# Side-chain swaps at the interface between a nanobody and a single-stranded DNA-binding protein

The target was a single-stranded DNA-binding protein from Peptoniphilus, or possibly one domain of it. The site under study comprised the exposed face of a helix, a neighbouring strand and the loops around them. Every structure and every effect on binding described here was computed, and none was measured.

Target sequence: MNKVFLNGNLCKEPELHYTTTGKAICQVSIAVRATEDRSDFILLKAWTKTAELLCQYCNKGDKITVEGRLTSEKYQKDGKDAYISYVTIDKLAFGFKPKGGNNEN

Starting nanobody: QVQLQESGGGLEQAGDSLRLSCAASGLPLSTANAGWFRQAPGKEREFVAYILGVNGKTYYTNSVKGRFTISRDNAKNTVYLQMNSLKPEDTAVYYCARTYVDIYDDSDDYELYWGQGTQVTVSS

The predicted pose of the binder on its target:
């Protein structure tokens, strides 16, 4: 089983890119509170539907909830294997509008 | 059901301008995301520009930023690509594409619709 659930704030405006095969992709970090004075910054990657939904409905600083999986990719750094970890988003659990009683619109 | 019709392609000289149009039936542009891809001979199809239906945000591949502008007319259910300062490297078949995603649909469905393409040729 490989499951991650995160609730936190987007660190930047989500930007939409497309692969050569026409698949939407979005990478953005989420700030998740770890302690009273510290946040963890976790890289998210979204594909196709979730990438477009992120960019349609979410902005820098928005609080979102994600369900996903931890992904590790190998790449070359100075001729040697290196690894980057990120969360691949499977679902955006709360939709894409601000929620709760604090919605100012 | 969903049908996309590109038009406006042709032969141009380097430095000229051209406007592509993509009209759709069966899927309102105000609820769909739309854009353009292109494929040069012997190359893979590549992303050019996209516009999101909900918020109107636009995205461009780096090689066309500042030269191409994507826009839409929701009343005509049409998306446009204004191509200025054309280069021979812009020579390709240009495909209109649309995607539809629903914020409240929890399925994994992702529908991508393509037009038949229109040829743009830029001579030096």
């Amino acid at each position: 089983m490989n499951k991650v659930f995160l609730n936190g704030n987007l660190c930047k405006e989500p930007e939409l890119h497309y692969t050569t095969t026409g698949k939407a992709i979005c990478q953005v970090s989420i700030a998740v509170r770890a302690t009273e004075d510290r946040s963890d910054f976790i890289l998210l990657k979204a594909w196709t539907k979730t990438a477009e939904l992120l960019c349609q409905y979410c902005n820098k600083g928005d609080k979102i909830t994600v369900e996903g999986r931890l992904t590790s990719e190998k790449y070359q750094k100075d001729g040697k294997d290196a690894y980057i970890s990120y969360v691949t988003i499977d679902k955006l659990a709360f939709g894409f509008k601000p929620k709760g009683g604090n919605n100012e619109n | 059901q969903v049908q996309l019709q590109e038009s406006g392609g042709g032969l141009e000289q380097a430095g000229d301008s051209l406007r592509l149009s993509c009209a759709a039936s069966g899927l309102p542009l105000s609820t769909a995301n739309a854009g353009w891809f292109r494929q040069a001979p012997g190359k893979e199809r590549e992303f050019v520009a996209y516009i999101l239906g909900v918020n109107g945000k636009t995205y461009y591949t780096n090689s066309v930023k500042g030269r191409f502008t994507i826009s839409r007319d929701n009343a005509k259910n049409t998306v446009y690509l204004q191509m200025n300062s054309l280069k021979p490297e812009d020579t390709a078949v240009y495909y209109c594409a649309r995607t539809y995603v629903d914020i409240y649909d929890d399925s994994d469905d992702y529908e991508l619709y393509w037009g038949q393409g229109t040829q743009v040729t830029v001579s030096s």

Residues are numbered sequentially along each chain, without an antibody numbering scheme. In the starting model, the binder's CDR3 lay against Lys49, Glu52, Leu53 and Tyr57 of the target helix. CDR2 reached from target Cys55 and Gln56 to the loop bearing Glu15 and Leu16, while the framework residues Phe37 and Phe47 rested on target Tyr18. Each trial applied one or more swaps to the best design so far, termed the reference.

## CDR2 and the base of CDR3

In trial 1, the Y59L variant ranked lower for predicted binding than the starting design, which remained the reference. Binder Tyr59, in CDR2, had lain against target Glu15 and Leu16. The leucine variant could not be docked with confidence, so its contacts were unknown. A broad aromatic ring plausibly covered this loop better than a shorter, branched side chain.

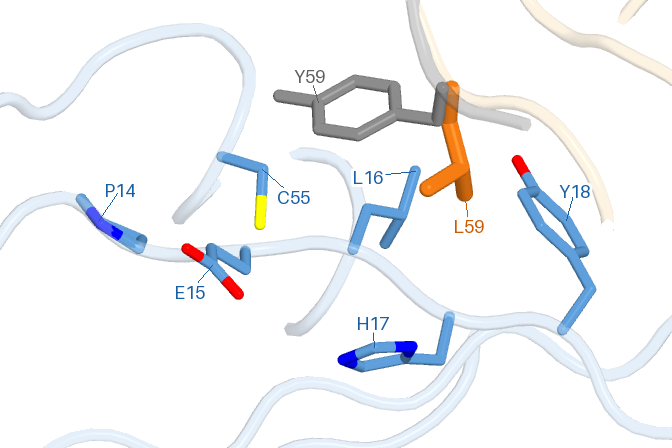
The Y59L swap beside target Glu15, Leu16 and Tyr18, with the old side chain in gray, the new one in orange and target residues in blue. The close-ups each come from a single predicted structure, whose polar contacts are dashed; the discussion ignores those that don't recur across predictions.

According to the model, T99S in trial 2 probably enhanced recognition of the target, and it was carried forward. Binder Thr99, at the base of CDR3, had both hydrogen-bonded to target Glu52 and pressed against it. Serine kept the bond without the packing. The hydroxyl therefore seemed to be the useful part, and removing the methyl group may have eased its approach to the carboxylate.

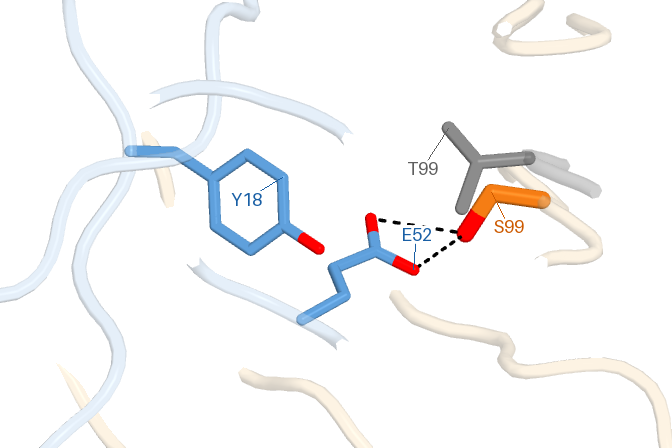
The T99S swap with target Glu52 and Tyr18.

The computed effect of L52F in trial 3 was a reduction in binding, and the swap was discarded. Binder Leu52, in CDR2, had nestled against Cys55 and Gln56 of the target helix, whereas the variant gave no reliable pose. Both side chains are hydrophobic, so the larger, flatter shape of phenylalanine was the likelier cause.

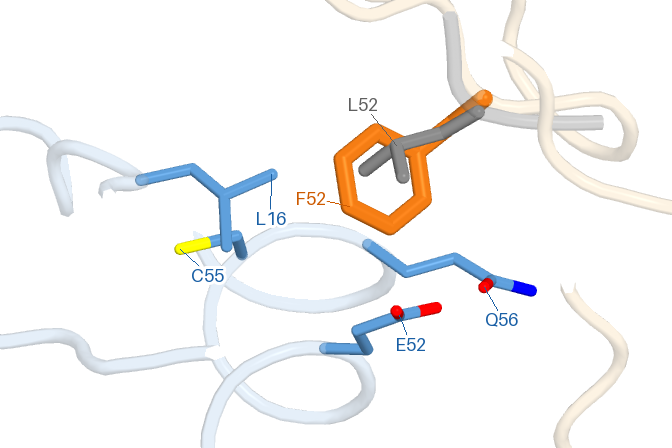
The L52F swap among target Leu16, Glu52, Cys55 and Gln56.

With V54L in trial 4, predicted binding moved upward, and the variant became the reference. Valine at this CDR2 position had touched only target Tyr57, while leucine reached Gln56 as well. The additional carbon apparently let the side chain cover more of the end of the helix.

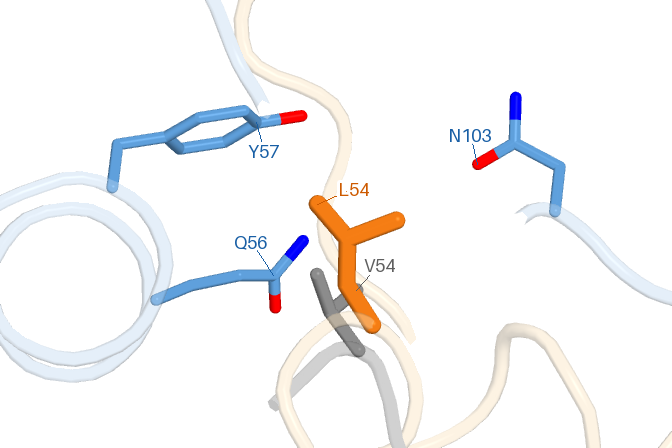
The V54L swap beside target Gln56 and Tyr57.

## The helix face and the target's C-terminus

In trial 5, the I103E variant ranked far below the reference for predicted binding and was set aside. Binder Ile103, in CDR3, had occupied a hydrophobic patch formed by target Leu53, Tyr57 and Phe94. No dependable pose emerged for glutamate. A carboxylate in that patch would have to shed water without gaining a compensating charge, which could account for the size of the loss.

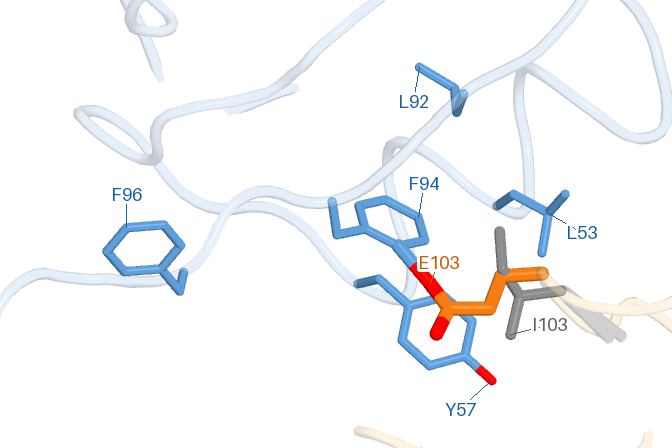
The I103E swap near target Leu53, Tyr57 and Phe94.

The model indicated that D105H, in trial 6, probably impaired recognition, so aspartate was retained. Both residues at this CDR3 position hydrogen-bonded to target Lys49 through the backbone, and the contacts thus did not explain the decline. Loss of a negative charge near the lysine, or the bulk of the imidazole ring, may have contributed.

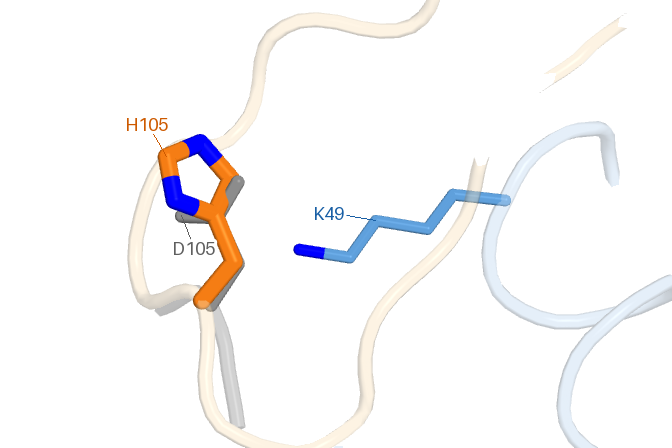
The D105H swap beside target Lys49.

For L54Y in trial 7, the computed effect was a large reduction in binding, and the reference stood. Binder Leu54 had fitted against target Gln56 and Tyr57, but the tyrosine variant could not be placed with any certainty. Taken with the gain from valine to leucine, this suggested that the position suited a medium aliphatic side chain better than a long, rigid ring.

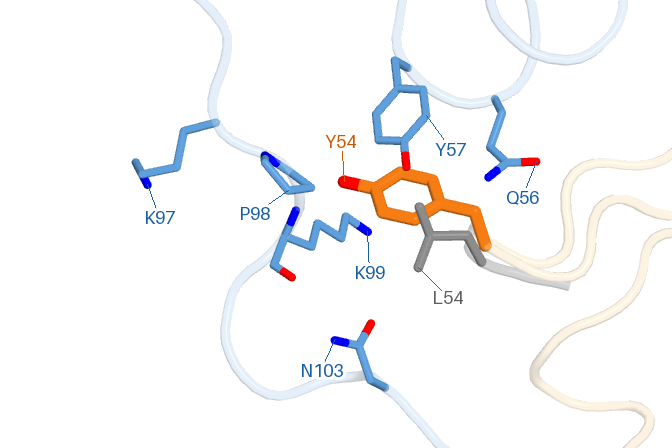
The L54Y variant laid onto the earlier design's pose, near target Gln56, Tyr57 and Pro98.

After V101Y in trial 8, modelled binding rose, and the swap was adopted. Binder Val101, in CDR3, had packed against target Lys49, Glu52 and Leu53. Tyrosine preserved that packing and added a hydrogen bond to Glu52. It also lay against Asn105, the last residue of the target sequence, and the backbones of these residues hydrogen-bonded. Binder Asn33 and Ser99 engaged that terminal residue too. Tyrosine seemed well matched to a surface offering both hydrocarbon for its ring and a carboxylate for its hydroxyl.

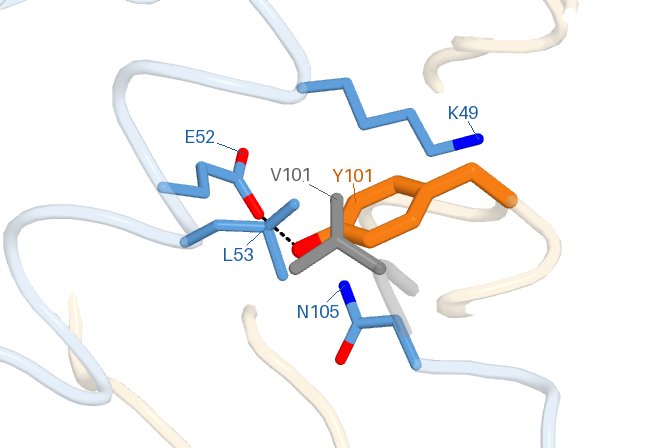
The V101Y swap, with the old binder laid onto the new pose, among target Lys49, Glu52, Leu53 and Asn105.

In trial 9, the Y100K variant ranked far lower for predicted binding and was not kept. Binder Tyr100, in CDR3, had packed against target Glu104 and hydrogen-bonded to it. Lysine might in principle have paired with that glutamate, but the model found no convincing arrangement of the complex. The cause of the loss in this particular background remained unresolved.

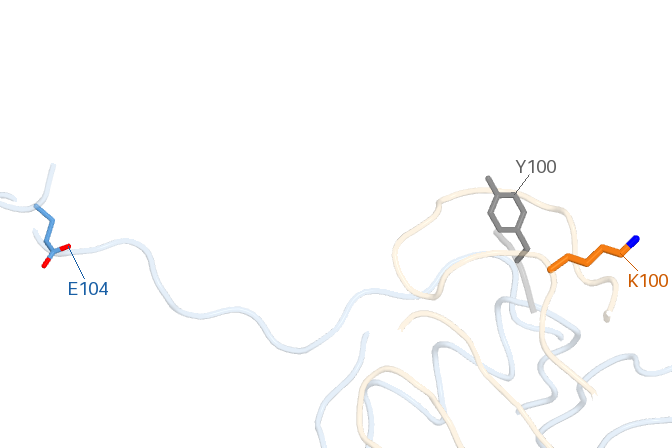
The Y100K swap beside target Glu104.

## Around target Tyr18 and Gln56

The combination Y50N/N55L/Y59L/D105Y in trial 10 was predicted to impair recognition severely, and all four swaps were dropped. In CDR2, Asn50 hydrogen-bonded to target Tyr18 where tyrosine had packed against it. Binder Leu55 rested on target Gln56 and Tyr57, giving up the bonds that asparagine had made to the backbone of Cys55 and Gln56. Binder Leu59 kept target Leu16 but no longer reached Glu15, and in CDR3, Tyr105 maintained the backbone bond to target Lys49.

Elsewhere, binder Gly53 and Asp106 gained contacts with target Gln56 and Lys91, respectively, while binder Asn33 lost target Gln56 and Asn105. The penalty could not be apportioned, although Y59L had already been unfavorable alone.

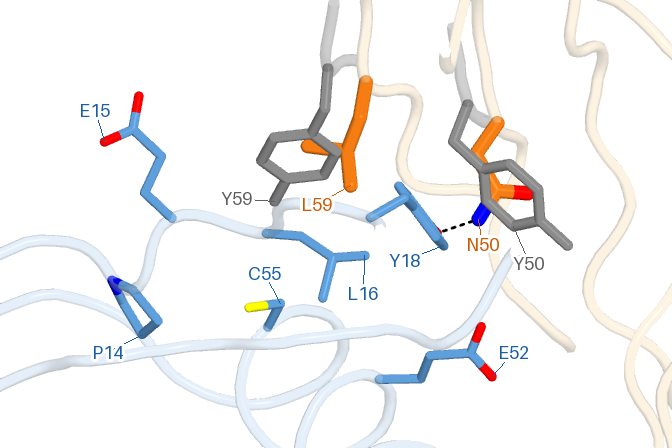
The Y59L and Y50N swaps near target Glu15, Leu16 and Tyr18.

The computed effect of N55S in trial 11 was roughly neutral, so the reference was unchanged. Binder Asn55 had hydrogen-bonded to the backbone of target Cys55 and Gln56, whereas serine bonded to Gln56 alone, partly through the backbone. Binder Lys57 gained a bond to the backbone of target Cys58, while binder Asn33 and Ser99 released target Asn105. Either small polar residue appeared able to serve this end of the helix.

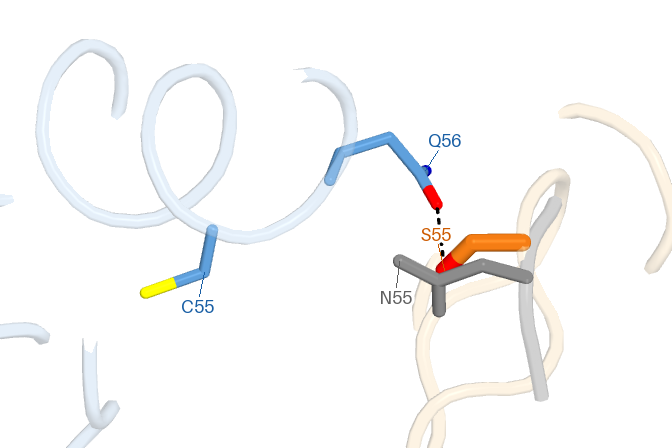
The N55S swap beside target Cys55 and Gln56.

With L112M in trial 12, predicted binding moved upward, and methionine was carried forward. Leucine at this late CDR3 position had touched only target Gly22, but the longer, flexible methionine also reached Tyr18. Binder Leu52 additionally met target Leu16, although binder Asn33 lost its contacts with target Gln56 and Asn105. Better nonpolar coverage around Tyr18 may have outweighed those losses.

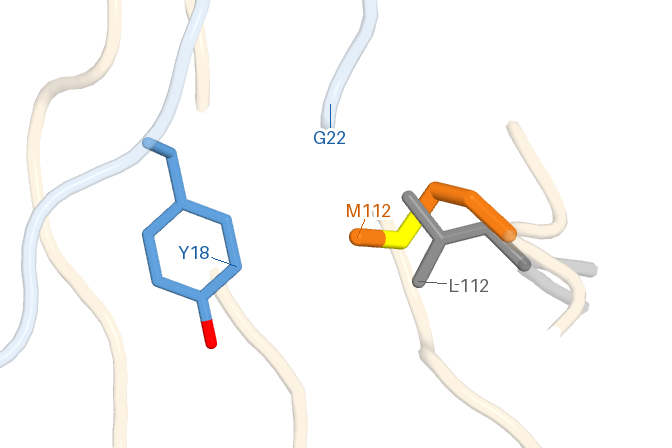
The L112M swap with target Tyr18 and Gly22.

In trial 13, the L29V/N55S/Y100K/D105S variant ranked higher for predicted binding, and all four swaps entered the reference. Position 29, in CDR1, made no lasting contact as either leucine or valine. Binder Ser55 again bonded to target Gln56, and binder Asn33 recovered its own bond to that residue. Binder Tyr100 had by now been hydrogen-bonded to target Asn105, whereas lysine only grazed Glu104 and Asn105. Binder Ser105 preserved the backbone bond to target Lys49.

No single swap could be credited. The result nevertheless showed that Y100K, so costly in trial 9, could be accommodated in another background, and that a negative charge at binder position 105 was not essential.

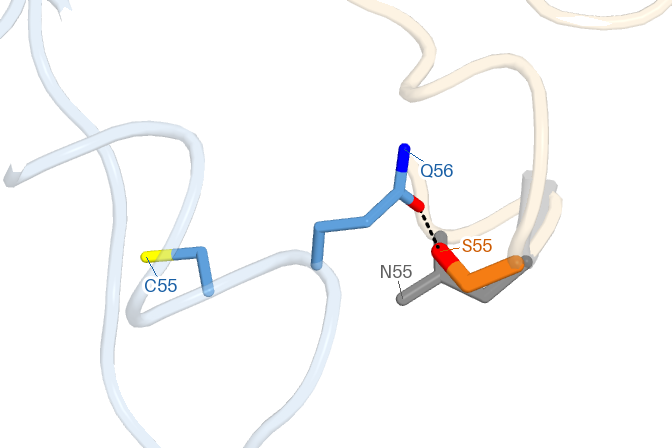
The N55S swap of trial 13, with target Cys55 and Gln56.

## Along the CDR3 loop

By the model's estimate, Y104D in trial 14 probably left recognition intact, and the reference was retained. Binder Tyr104 had leaned on Lys97 and Asn103 in the target's C-terminal tail, while aspartate made no persistent contact. This peripheral packing apparently contributed little.

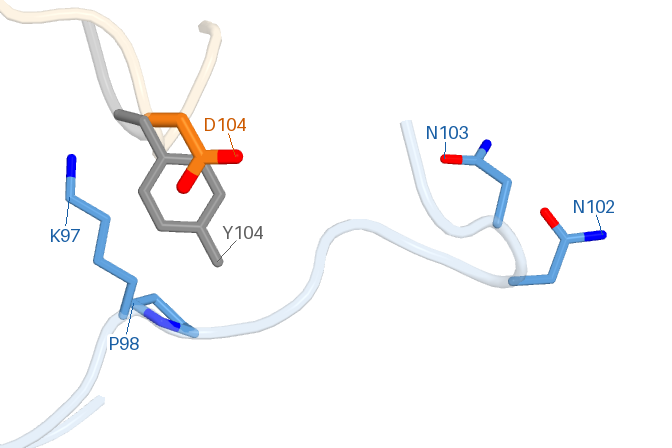
The Y104D swap near target Lys97, Pro98 and Asn103.

The computed effect of the reversion Y101V in trial 15 was a large reduction in binding, so tyrosine stayed. Valine still touched target Lys49 and Leu53 but lost all of the tyrosine's interactions with Glu52 and Asn105. Binder Leu52 also separated from target Leu16. Together with trial 8, this isolated binder Tyr101 as an important contributor in two different backgrounds.

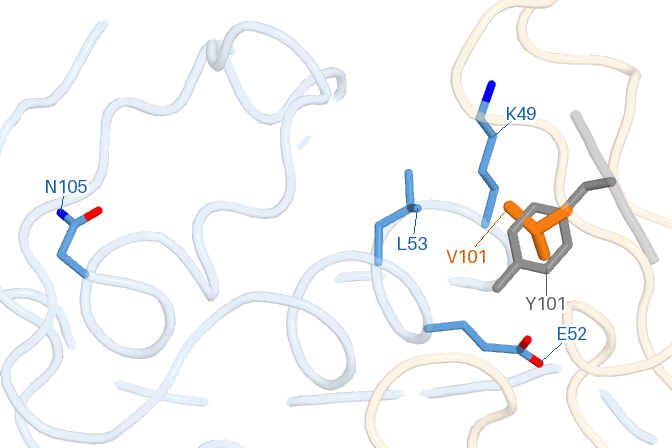
The Y101V swap among target Lys49, Glu52, Leu53 and Asn105.

After L52F/G53R/Y101T/Y104L in trial 16, modelled binding fell steeply, and the set was rejected. In CDR2, Phe52 kept the leucine's contacts and added target Glu52, while Arg53, like glycine before it, only skimmed target Gln56. In CDR3, Thr101 retained packing on target Lys49 and a bond to Glu52 but lost Leu53 and Asn105, and Leu104 left the tail.

Binder Tyr50 and Leu54 gained contacts, while binder Asn33, Phe37 and Ser55 lost some. Earlier single swaps made the changes at positions 52 and 101 plausible causes, though neither was isolated here.

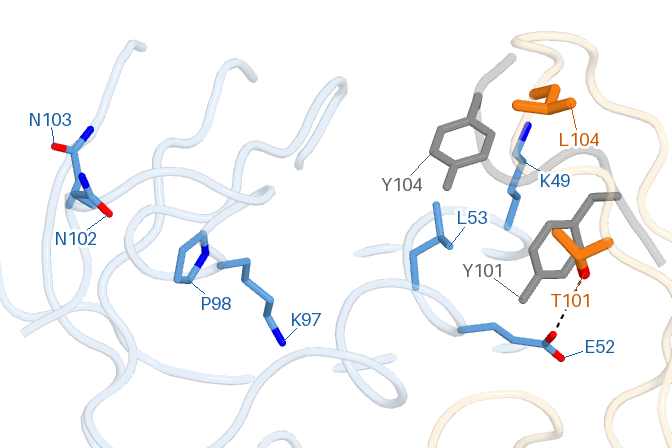
The Y101T and Y104L swaps near target Lys49, Glu52, Leu53, Lys97 and Asn103.

In trial 17, the E111Q variant ranked about equally with the reference for predicted binding and was not adopted. Neither side chain at this CDR3 position engaged the target consistently, which probably explained why removing the charge mattered so little.

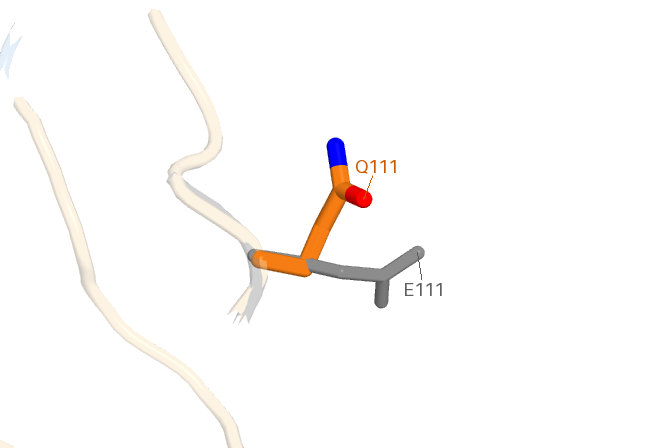
The E111Q swap, with no target residue close enough to be drawn.

## The interface as a whole

The best design was that of trial 13, which carried L29V/V54L/N55S/T99S/Y100K/V101Y/D105S/L112M. It ranked far above the starting nanobody for predicted binding, and its interface was modelled with confidence.

Final nanobody: QVQLQESGGGLEQAGDSLRLSCAASGLPVSTANAGWFRQAPGKEREFVAYILGLSGKTYYTNSVKGRFTISRDNAKNTVYLQMNSLKPEDTAVYYCARSKYDIYSDSDDYEMYWGQGTQVTVSS

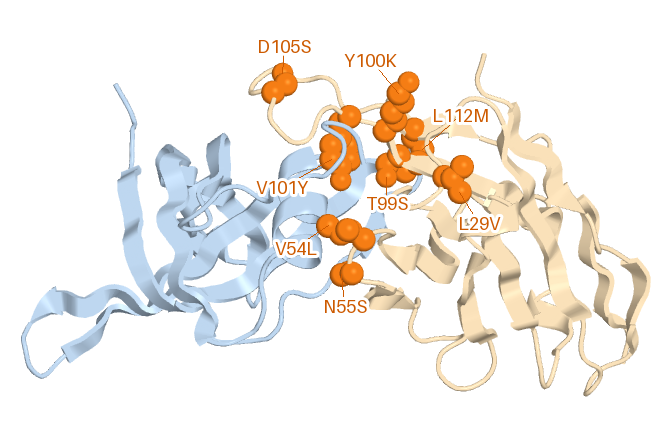
The final complex, with the target in pale blue, the binder in pale orange and the side chains that differ from the start as orange spheres.

The predictions favored a binder that covered the target helix with closely fitted side chains. Around target Lys49, Glu52 and Leu53, they preferred tyrosine at binder position 101, a small hydroxyl at 99 and hydrophobic isoleucine over glutamate at 103. Near target Cys55, Gln56 and Tyr57, they favored leucines at binder positions 52 and 54, with a small hydrogen-bonding residue at 55. Binder Tyr59 suited the target's Glu15 and Leu16, and binder Met112 complemented the aromatic residues gathered on target Tyr18. In the final model, binder Lys57, Asp106 and Asp109 also formed salt bridges with target Glu13, Lys91 and Lys49, respectively, though none was tested by a swap.

The models disfavored aromatic rings at binder positions 52 and 54, a negative charge at 103, smaller side chains at 59 and 101, and histidine at 105. Positions 104 and 111 tolerated the single swaps tried, while the effect of lysine at 100 depended on its background. Contacts with the target's C-terminal tail came and went, so the predictions gave firmer support to a binder anchored on the helix and the surface around target Leu16 and Tyr18.